# A helical minibinder against a DUF4274 domain-containing protein

The target, from an uncultured Cohaesibacter species, has this sequence: MPNIEQDIISWLKEQRTEVWHAIGDNWNWDYGVDPLIWLVQQPECDAGTARSVFWTCYLGDPTVADFSPESRAQVEEWCLEEQKLFALIGRNAFNGLYKTNRFKCMVDDTAFSTGPRVARELELQREQGYIDWSLSESLLVSGNQKLSDDIFEEEELLGIEIAEEGGFEGQSLD

The 63-residue starting binder has this one: MTRKEIKKAAKEAKKKYVVKKDEEGLEEVANKVVDELEEELAKYSERKRRKIKLKLMIFLLQP

Predicted structure:
Amino acid sequence: MPNIEQDIISWLKEQRTEVWHAIGDNWNWDYGVDPLIWLVQQPECDAGTARSVFWTCYLGDPTVADFSPESRAQVEEWCLEEQKLFALIGRNAFNGLYKTNRFKCMVDDTAFSTGPRVARELELQREQGYIDWSLSESLLVSGNQKLSDDIFEEEELLGIEIAEEGGFEGQSLD
Amino acid sequence: MTRKEIKKAAKEAKKKYVVKKDEEGLEEVANKVVDELEEELAKYSERKRRKIKLKLMIFLLQP
Repeated sequence: MPNIEQDIISWLKEQRTEVWHAIGDNWNWDYGVDPLIWLVQQPECDAGTARSVFWTCYLGDPTVADFSPESRAQVEEWCLEEQKLFALIGRNAFNGLYKTNRFKCMVDDTAFSTGPRVARELELQREQGYIDWSLSESLLVSGNQKLSDDIFEEEELLGIEIAEEGGFEGQSLD
Repeated sequence: MTRKEIKKAAKEAKKKYVVKKDEEGLEEVANKVVDELEEELAKYSERKRRKIKLKLMIFLLQP
């Protein structure tokens, strides 16, 4: 059976970083997280794209930011998967992987109102030894560039083509 | 639901409800929209429904 996530990764490798951002900012999480994991590990990944994925994990389920043993024992398996991605981005940004911060994100206004509290909560957990990173400013500061609507239209066309190849479980990319 | 459909639902909700632009107000209206769309959303996983609600909140904030 074709691996839709690997097919998406192969496609992403041929795309400009504006497309990476559109995919990350509009990802359909029912398809899994492997393409996002690949994406946020790339040195060319914009901080805005990583920021979008990071806060989408958190705003979808705030327990992803709770790394205590007590919380980990009680979360559903898909929440643990998103926590892994959240922490990967947090660590990569802390270690300076993302060299540019060009893009505005759909989540920025909500993320930035929440960000200072989450930064304090994560710092407390770092002091407890639960994590080895702090919330980077690149995940708290917006870029200047808003993507044009035609980039999102390409993402919609990709969703149709991927579904016709039997890759998507009958859901659109959004 | 596509991005465009979610955006349309948020625009219709802004005509129908008073939307306070704090987190509580956005979530209140997003919950009402999710309830109104129950039949459409029933086919989706909990994970997908949470992401749709998040997008509704974001679009409710935008002009």

The site on the target mixes acidic residues with hydrophobic surfaces. Binder helix 3 lies across target Trp29, Trp78, Leu59 and Met106, with the carboxylates of Asp30, Asp61, Glu81 and Glu82 around them. Binder helix 1 reaches target Asn26 and Phe152.

All structures and outcomes here are computed from predicted interfaces, and none is measured. Each mutant is built on and compared with the reference, meaning the best design up to that point.

## Along binder helix 3

What happens when the middle of helix 3 receives Arg50Gly? The mutant is predicted to bind much worse. Binder Arg50 forms a salt bridge with target Asp61 and rests against Trp78, and glycine has no side chain for either job. It also tends to loosen helices, which may add to the damage. The mutant cannot be placed on the target with confidence, so these explanations rest on the starting structure.

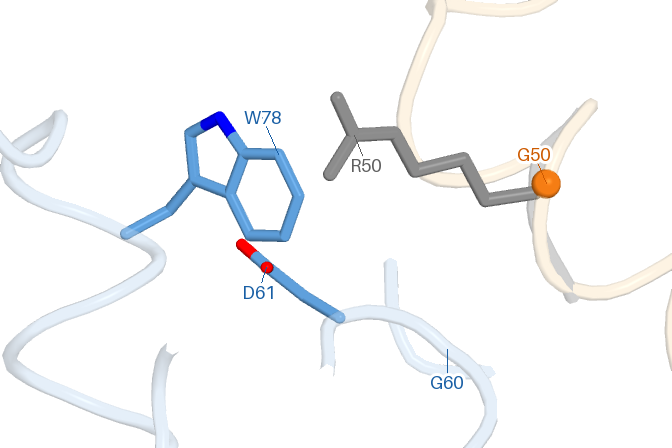
Arg50Gly is laid onto the reference pose near target Gly60, Asp61 and Trp78, with the old side chain in gray, the new residue in orange and target residues in blue. Each close-up shows one of several predicted models, with close polar atoms joined by dashes; only those that persist from model to model count as bonds in the text.

How does Glu23Asn + Arg47His + Leu54Phe compare? Predicted affinity is lower, and again no reliable binding position emerges. In the reference, binder Arg47 pairs with target Glu81 and Glu82 and lies against Trp29 and Trp78. Leu54 touches target Thr56 and Leu59, while Glu23, in helix 2, has no consistent partner. A shorter, mostly neutral histidine would struggle to keep the salt bridges, and phenylalanine might crowd its neighbours, but the effects cannot be separated.

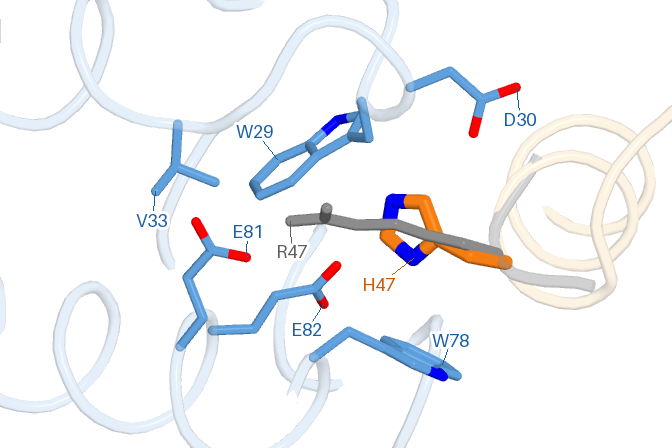
Arg47His is overlaid on the reference pose among target Trp29, Trp78, Glu81 and Glu82.

And Arg3Ala + Glu23Ile + Arg50Ile? Computed binding goes down sharply, leaving the pose uncertain. Alanine cannot reproduce the side-chain hydrogen bonding of binder Arg3, which bonds to target Asn26 and leans on Phe152. Isoleucine at 50 cannot pair with target Asp61. Losing two positive charges facing an acidic target is a plausible cause, though no single substitution can be blamed. The starting design remains the reference.

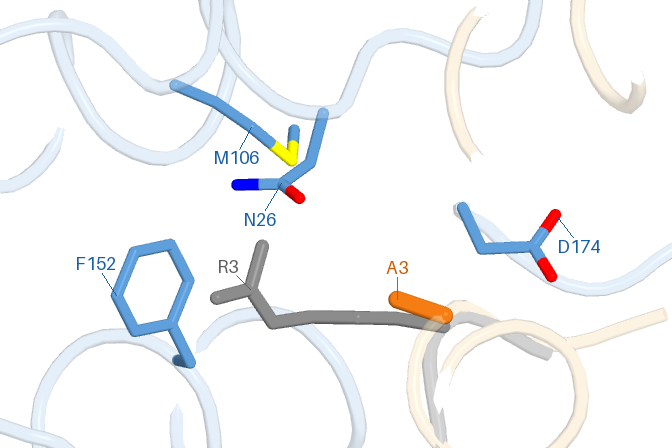
Arg3Ala is superimposed on the reference pose beside target Asn26, Met106 and Phe152.

Does Leu61Val, near the end of helix 3, make a difference? It is predicted to improve binding, and it is carried forward. Binder Leu61 only grazes target Thr110, and the smaller valine has no lasting contact at all. Elsewhere, binder Glu46 comes to rest on target Trp78. These small changes do not clearly explain the gain.

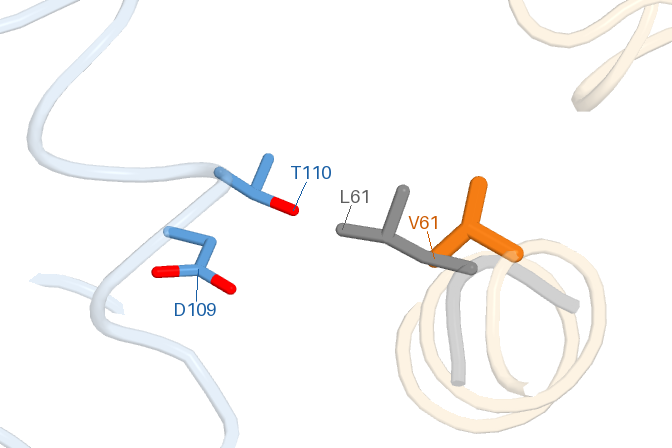
Leu61Val is shown near target Asp109 and Thr110.

## Around target Trp29, Trp78 and Met106

What does Lys48Tyr do, early in helix 3? Predicted affinity is much higher, and this mutant becomes the reference. The lysine touches only target Asp30, whereas the tyrosine spreads over Asn28, Trp29 and Asp30. A broad, rigid ring probably covers this stretch better than a flexible chain does. The gain comes even though binder Glu46 leaves target Trp78 and binder Arg47 loses its hydrogen bond to the backbone of target Trp29.

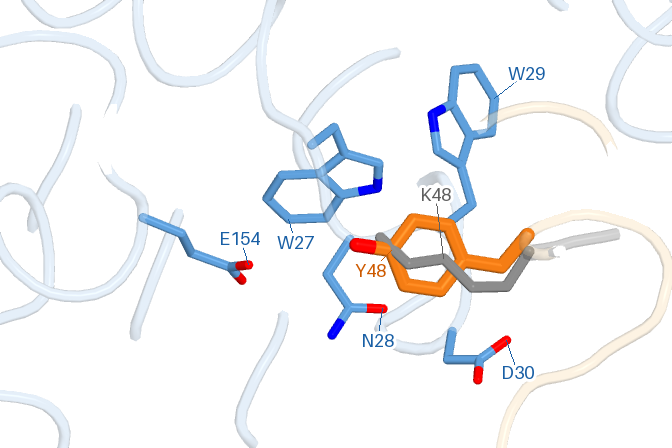
Lys48Tyr is shown with target Trp27, Asn28, Trp29 and Asp30.

Next door, how does Arg47Ile fare? It is expected to hurt. Isoleucine still touches target Trp29 and Trp78, but gives up the arginine's salt bridges with Glu81 and Glu82 and its hydrogen bond to the Trp78 backbone. Binder Arg50 also loses its hold on target Gly60 and Trp78. Hydrophobic contact seems to be only part of the job at 47, where arginine offers both a long stem for the rings and a charged tip for the glutamates.

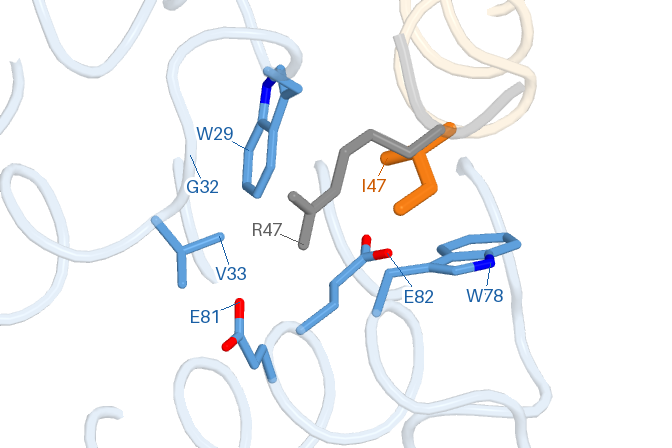
Arg47Ile is shown amid target Trp29, Trp78, Glu81 and Glu82.

What about Phe59Val, toward the far end of the helix? This mutant is predicted to bind worse. Both side chains touch target Met106, but valine offers less surface to the methionine and is less suited to a helix, either of which could matter. Binder Arg47 and Arg50 also come away from target Trp29 and Trp78, respectively. Helix 1 rearranges its contacts, gaining target Leu147 and Asp149, evidently without making up the loss.

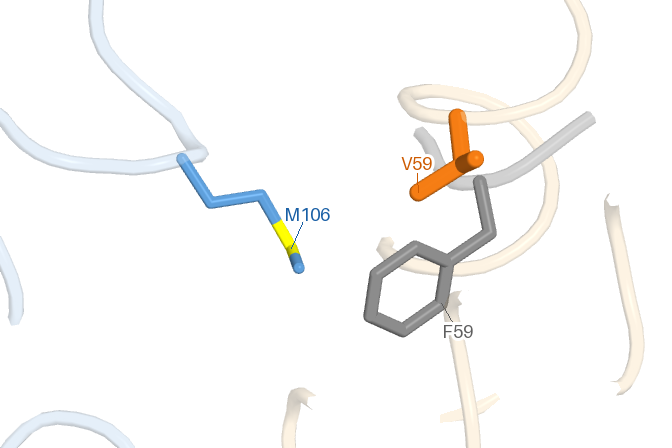
Phe59Val is shown next to target Met106.

How does the interface respond to Tyr48Asp? Computed binding falls steeply. The aspartate hydrogen-bonds to the backbone of target Trp29 and still touches Trp29 and Asp30, but it loses Asn28 and sets its negative charge beside that of Asp30. Repulsion and reduced coverage probably outweigh the new bond. Hydrogen bonds from binder Arg3 to target Asn26 and from binder Arg50 to target Gly60 also disappear.

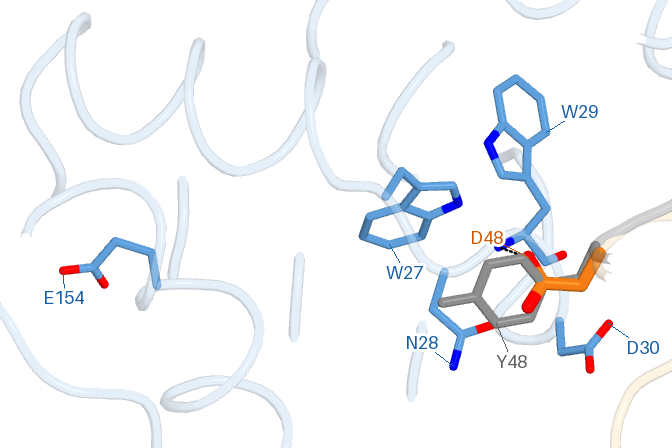
Tyr48Asp is shown with target Asn28, Trp29 and Asp30.

What follows from Tyr48Phe, which removes just the hydroxyl? It is predicted to impair binding, though less than aspartate does. The ring covers the same target residues, Asn28, Trp29 and Asp30, while binder Arg3 loses its hydrogen bond to target Asn26. The ring therefore seems to supply much of the benefit and the hydroxyl something more, although these contacts do not show how.

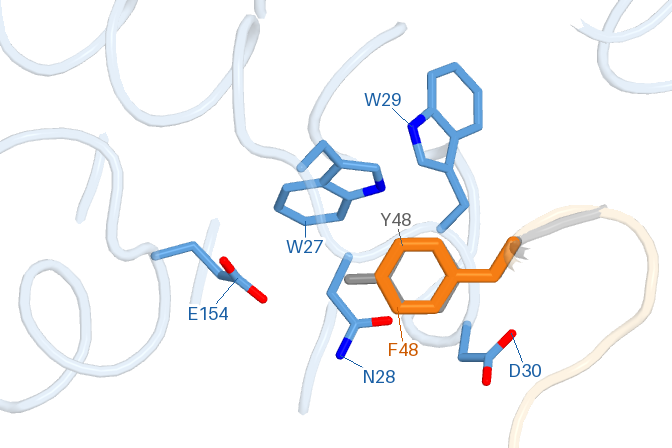
Tyr48Phe is shown beside target Trp27, Asn28, Trp29 and Asp30.

How does a ring do one position earlier, in Arg47Tyr? Predicted affinity is far lower. Tyrosine lies against target Trp29, Trp78 and Glu82, as arginine does, but the salt bridges and the hydrogen bond to the Trp78 backbone are gone. Binder Arg3 and Arg50 lose hydrogen bonds too. Together with the isoleucine result, this suggests that position 47 needs its positive charge. The reference still carries just Lys48Tyr + Leu61Val.

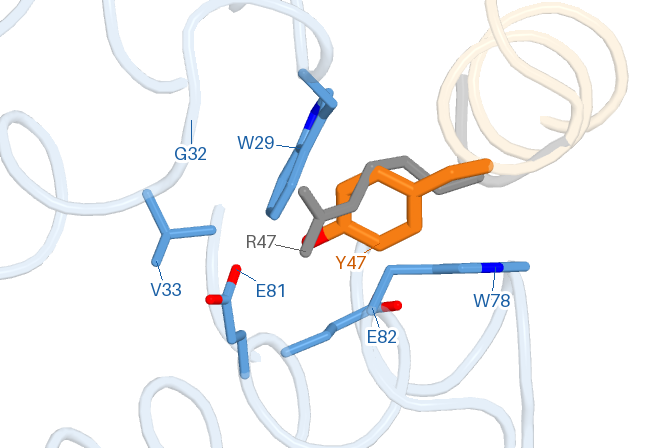
Arg47Tyr is shown with target Trp29, Trp78, Glu81 and Glu82.

## Binder helices 1 and 3 together

What comes of Arg3Lys + Leu54Ala + Val61Arg? Computed binding goes up, and all three substitutions enter the reference. Lys3 keeps the salt bridges that Arg3 has by now formed with target Asp25 and Asp149, along with its contact with Met106. It now bonds to Asn26 through the backbone and leaves Phe152, which binder Thr2 covers instead. Binder Lys4 gains a salt bridge with target Asp150.

Ala54 retains target Leu59 but loses Thr56, and Arg61, like the valine, has no regular partner. Binder Arg47 leaves target Trp29, and binder Lys7 approaches the like charge of target Lys146. Better seating of helix 1 may explain the net gain, but none of the three substitutions can be credited alone.

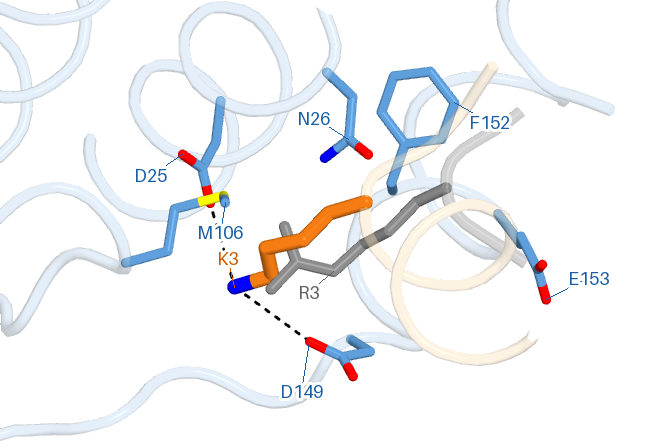
Arg3Lys is shown among target Asp25, Asn26, Met106, Asp149 and Phe152.

Where does Tyr48Leu lead? The mutant is predicted to bind much worse. In this reference, binder Tyr48 also hydrogen-bonds to the backbone of target Trp27. Leucine loses that bond and reaches only Asp30, leaving Asn28 and Trp29. The binder shifts, and helix 1 loses contacts with target Asn26, Asp150 and Phe152, despite a new salt bridge from binder Glu23 to target Arg117. Hydrophobicity alone appears unable to replace the ring.

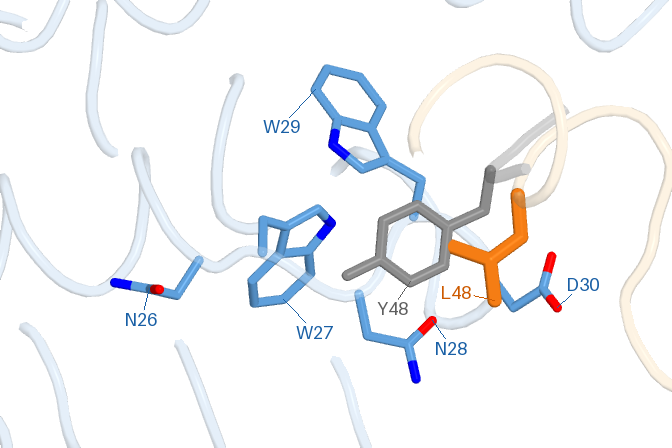
Tyr48Leu is shown along the target stretch from Asn26 to Asp30.

One turn along helix 3, what is the effect of Lys51His? It is expected to hurt badly. Binder Lys51 lies against target Trp29 and Thr56 and forms a salt bridge with Glu82. Histidine keeps those neighbours but offers Glu82 a hydrogen bond in place of the charge pair, probably a poor exchange. Helix 1 again loses contacts with target Asn26, Asp150 and Phe152, while binder Glu23 gains target Tyr58 and Arg117.

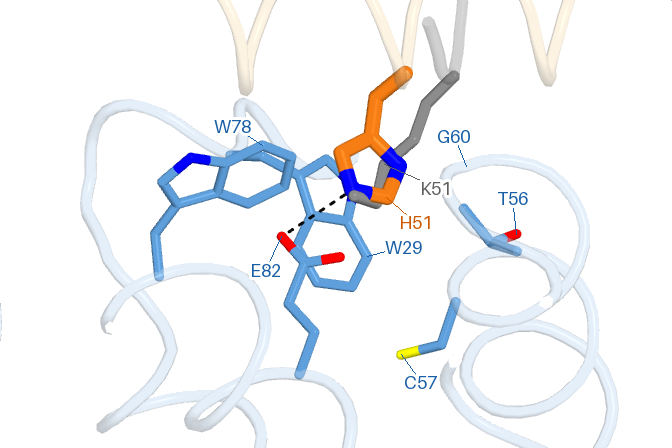
Lys51His is shown with target Trp29, Thr56 and Glu82.

And if the charge is reversed, with Lys51Glu? Predicted affinity drops heavily, and no dependable pose is found. Glutamate would presumably face target Glu82, turning attraction into repulsion. Both mutants at 51 point to a need for positive charge, and the lysine stays.

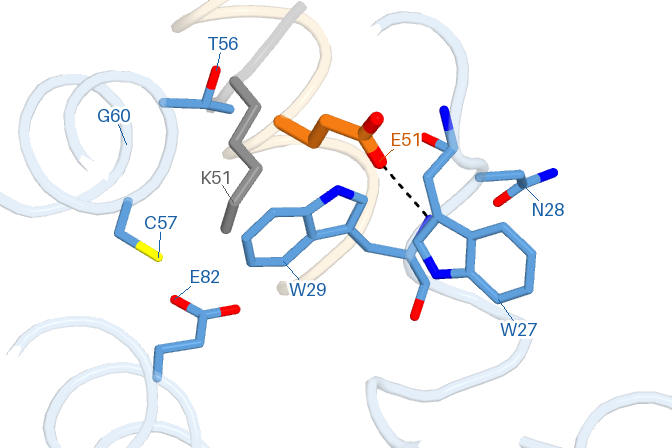
Lys51Glu is shown near target Trp29, Thr56 and Glu82.

## The binder's N-terminal end

How does the same reversal play out in helix 1, as Lys4Glu? It is predicted to impair binding severely. Binder Lys4 pairs with target Asp150 and Glu153, whereas glutamate finds no stable partner. The binder moves, with its Thr2 leaving target Phe152 and its Lys3 losing target Asn26 and Asp149. This acidic cluster likely repels the glutamate, and new contacts from binder Glu23 to target Tyr58 and Arg117 do not compensate.

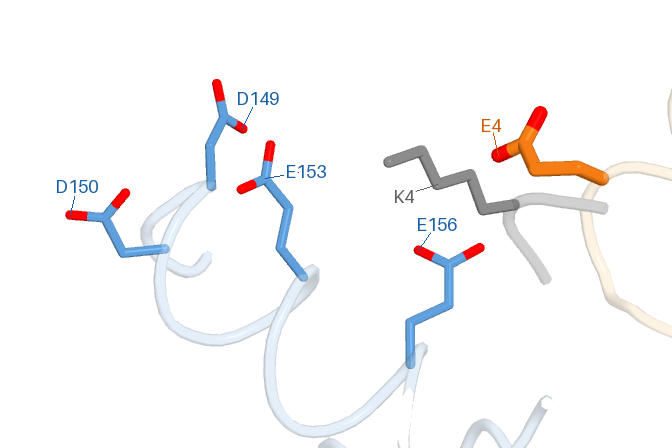
Lys4Glu is shown by target Asp149, Asp150, Glu153 and Glu156.

What does Thr2Phe + Lys3Asn + Tyr48Lys bring? Computed binding goes far down. Binder Phe2 does not keep the threonine's contact with target Phe152, and Asn3 keeps none of the lysine's partners. Lys48 hydrogen-bonds to target Asn28 and touches Asp30, but loses Trp27 and Trp29. The pose shifts, and binder Lys4 loses its salt bridges. The earlier comparison of lysine and tyrosine implicates position 48, though the shares of positions 2 and 3 remain unknown.

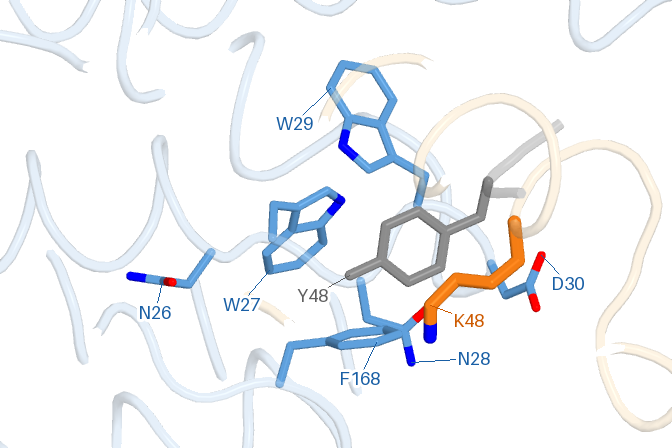
Tyr48Lys is shown with target Trp27, Asn28, Trp29 and Asp30.

## The whole interface

The best design differs from the start by Arg3Lys + Lys48Tyr + Leu54Ala + Leu61Arg. It is predicted to bind much better than the starting binder, with a confidently modelled interface.

Its sequence is: MTKKEIKKAAKEAKKKYVVKKDEEGLEEVANKVVDELEEELAKYSERYRRKIKAKLMIFLRQP

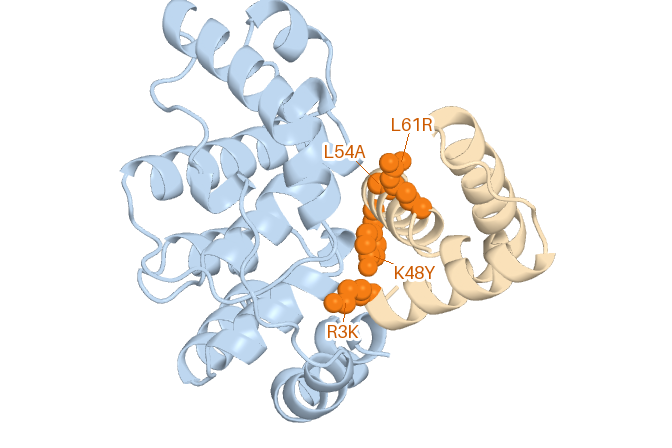
The final complex has the target in pale blue, the binder in pale orange and the side chains that differ from the start as orange spheres.

The predictions favor tyrosine at binder position 48, spread over target Asn28, Trp29 and Asp30 and bonded to the Trp27 backbone. Phenylalanine falls short there, and lysine, leucine and aspartate fall much further. Around it they favor long, positive side chains: Arg47 for target Glu81 and Glu82, Lys51 for Glu82 and Trp29, and Arg50 against Trp78. In helix 1, Lys4 suits target Asp150 and Glu153, and either lysine or arginine at 3 reaches Asp25 and Asp149.

At target Met106, the models prefer phenylalanine to valine at binder position 59. Ala54 and Arg61 are accommodated, but their individual value is untested. The things to avoid are negative charge at 4, 48 or 51, glycine at 50, and neutral replacements at 47 or 51 that keep the packing but give up the salt bridges.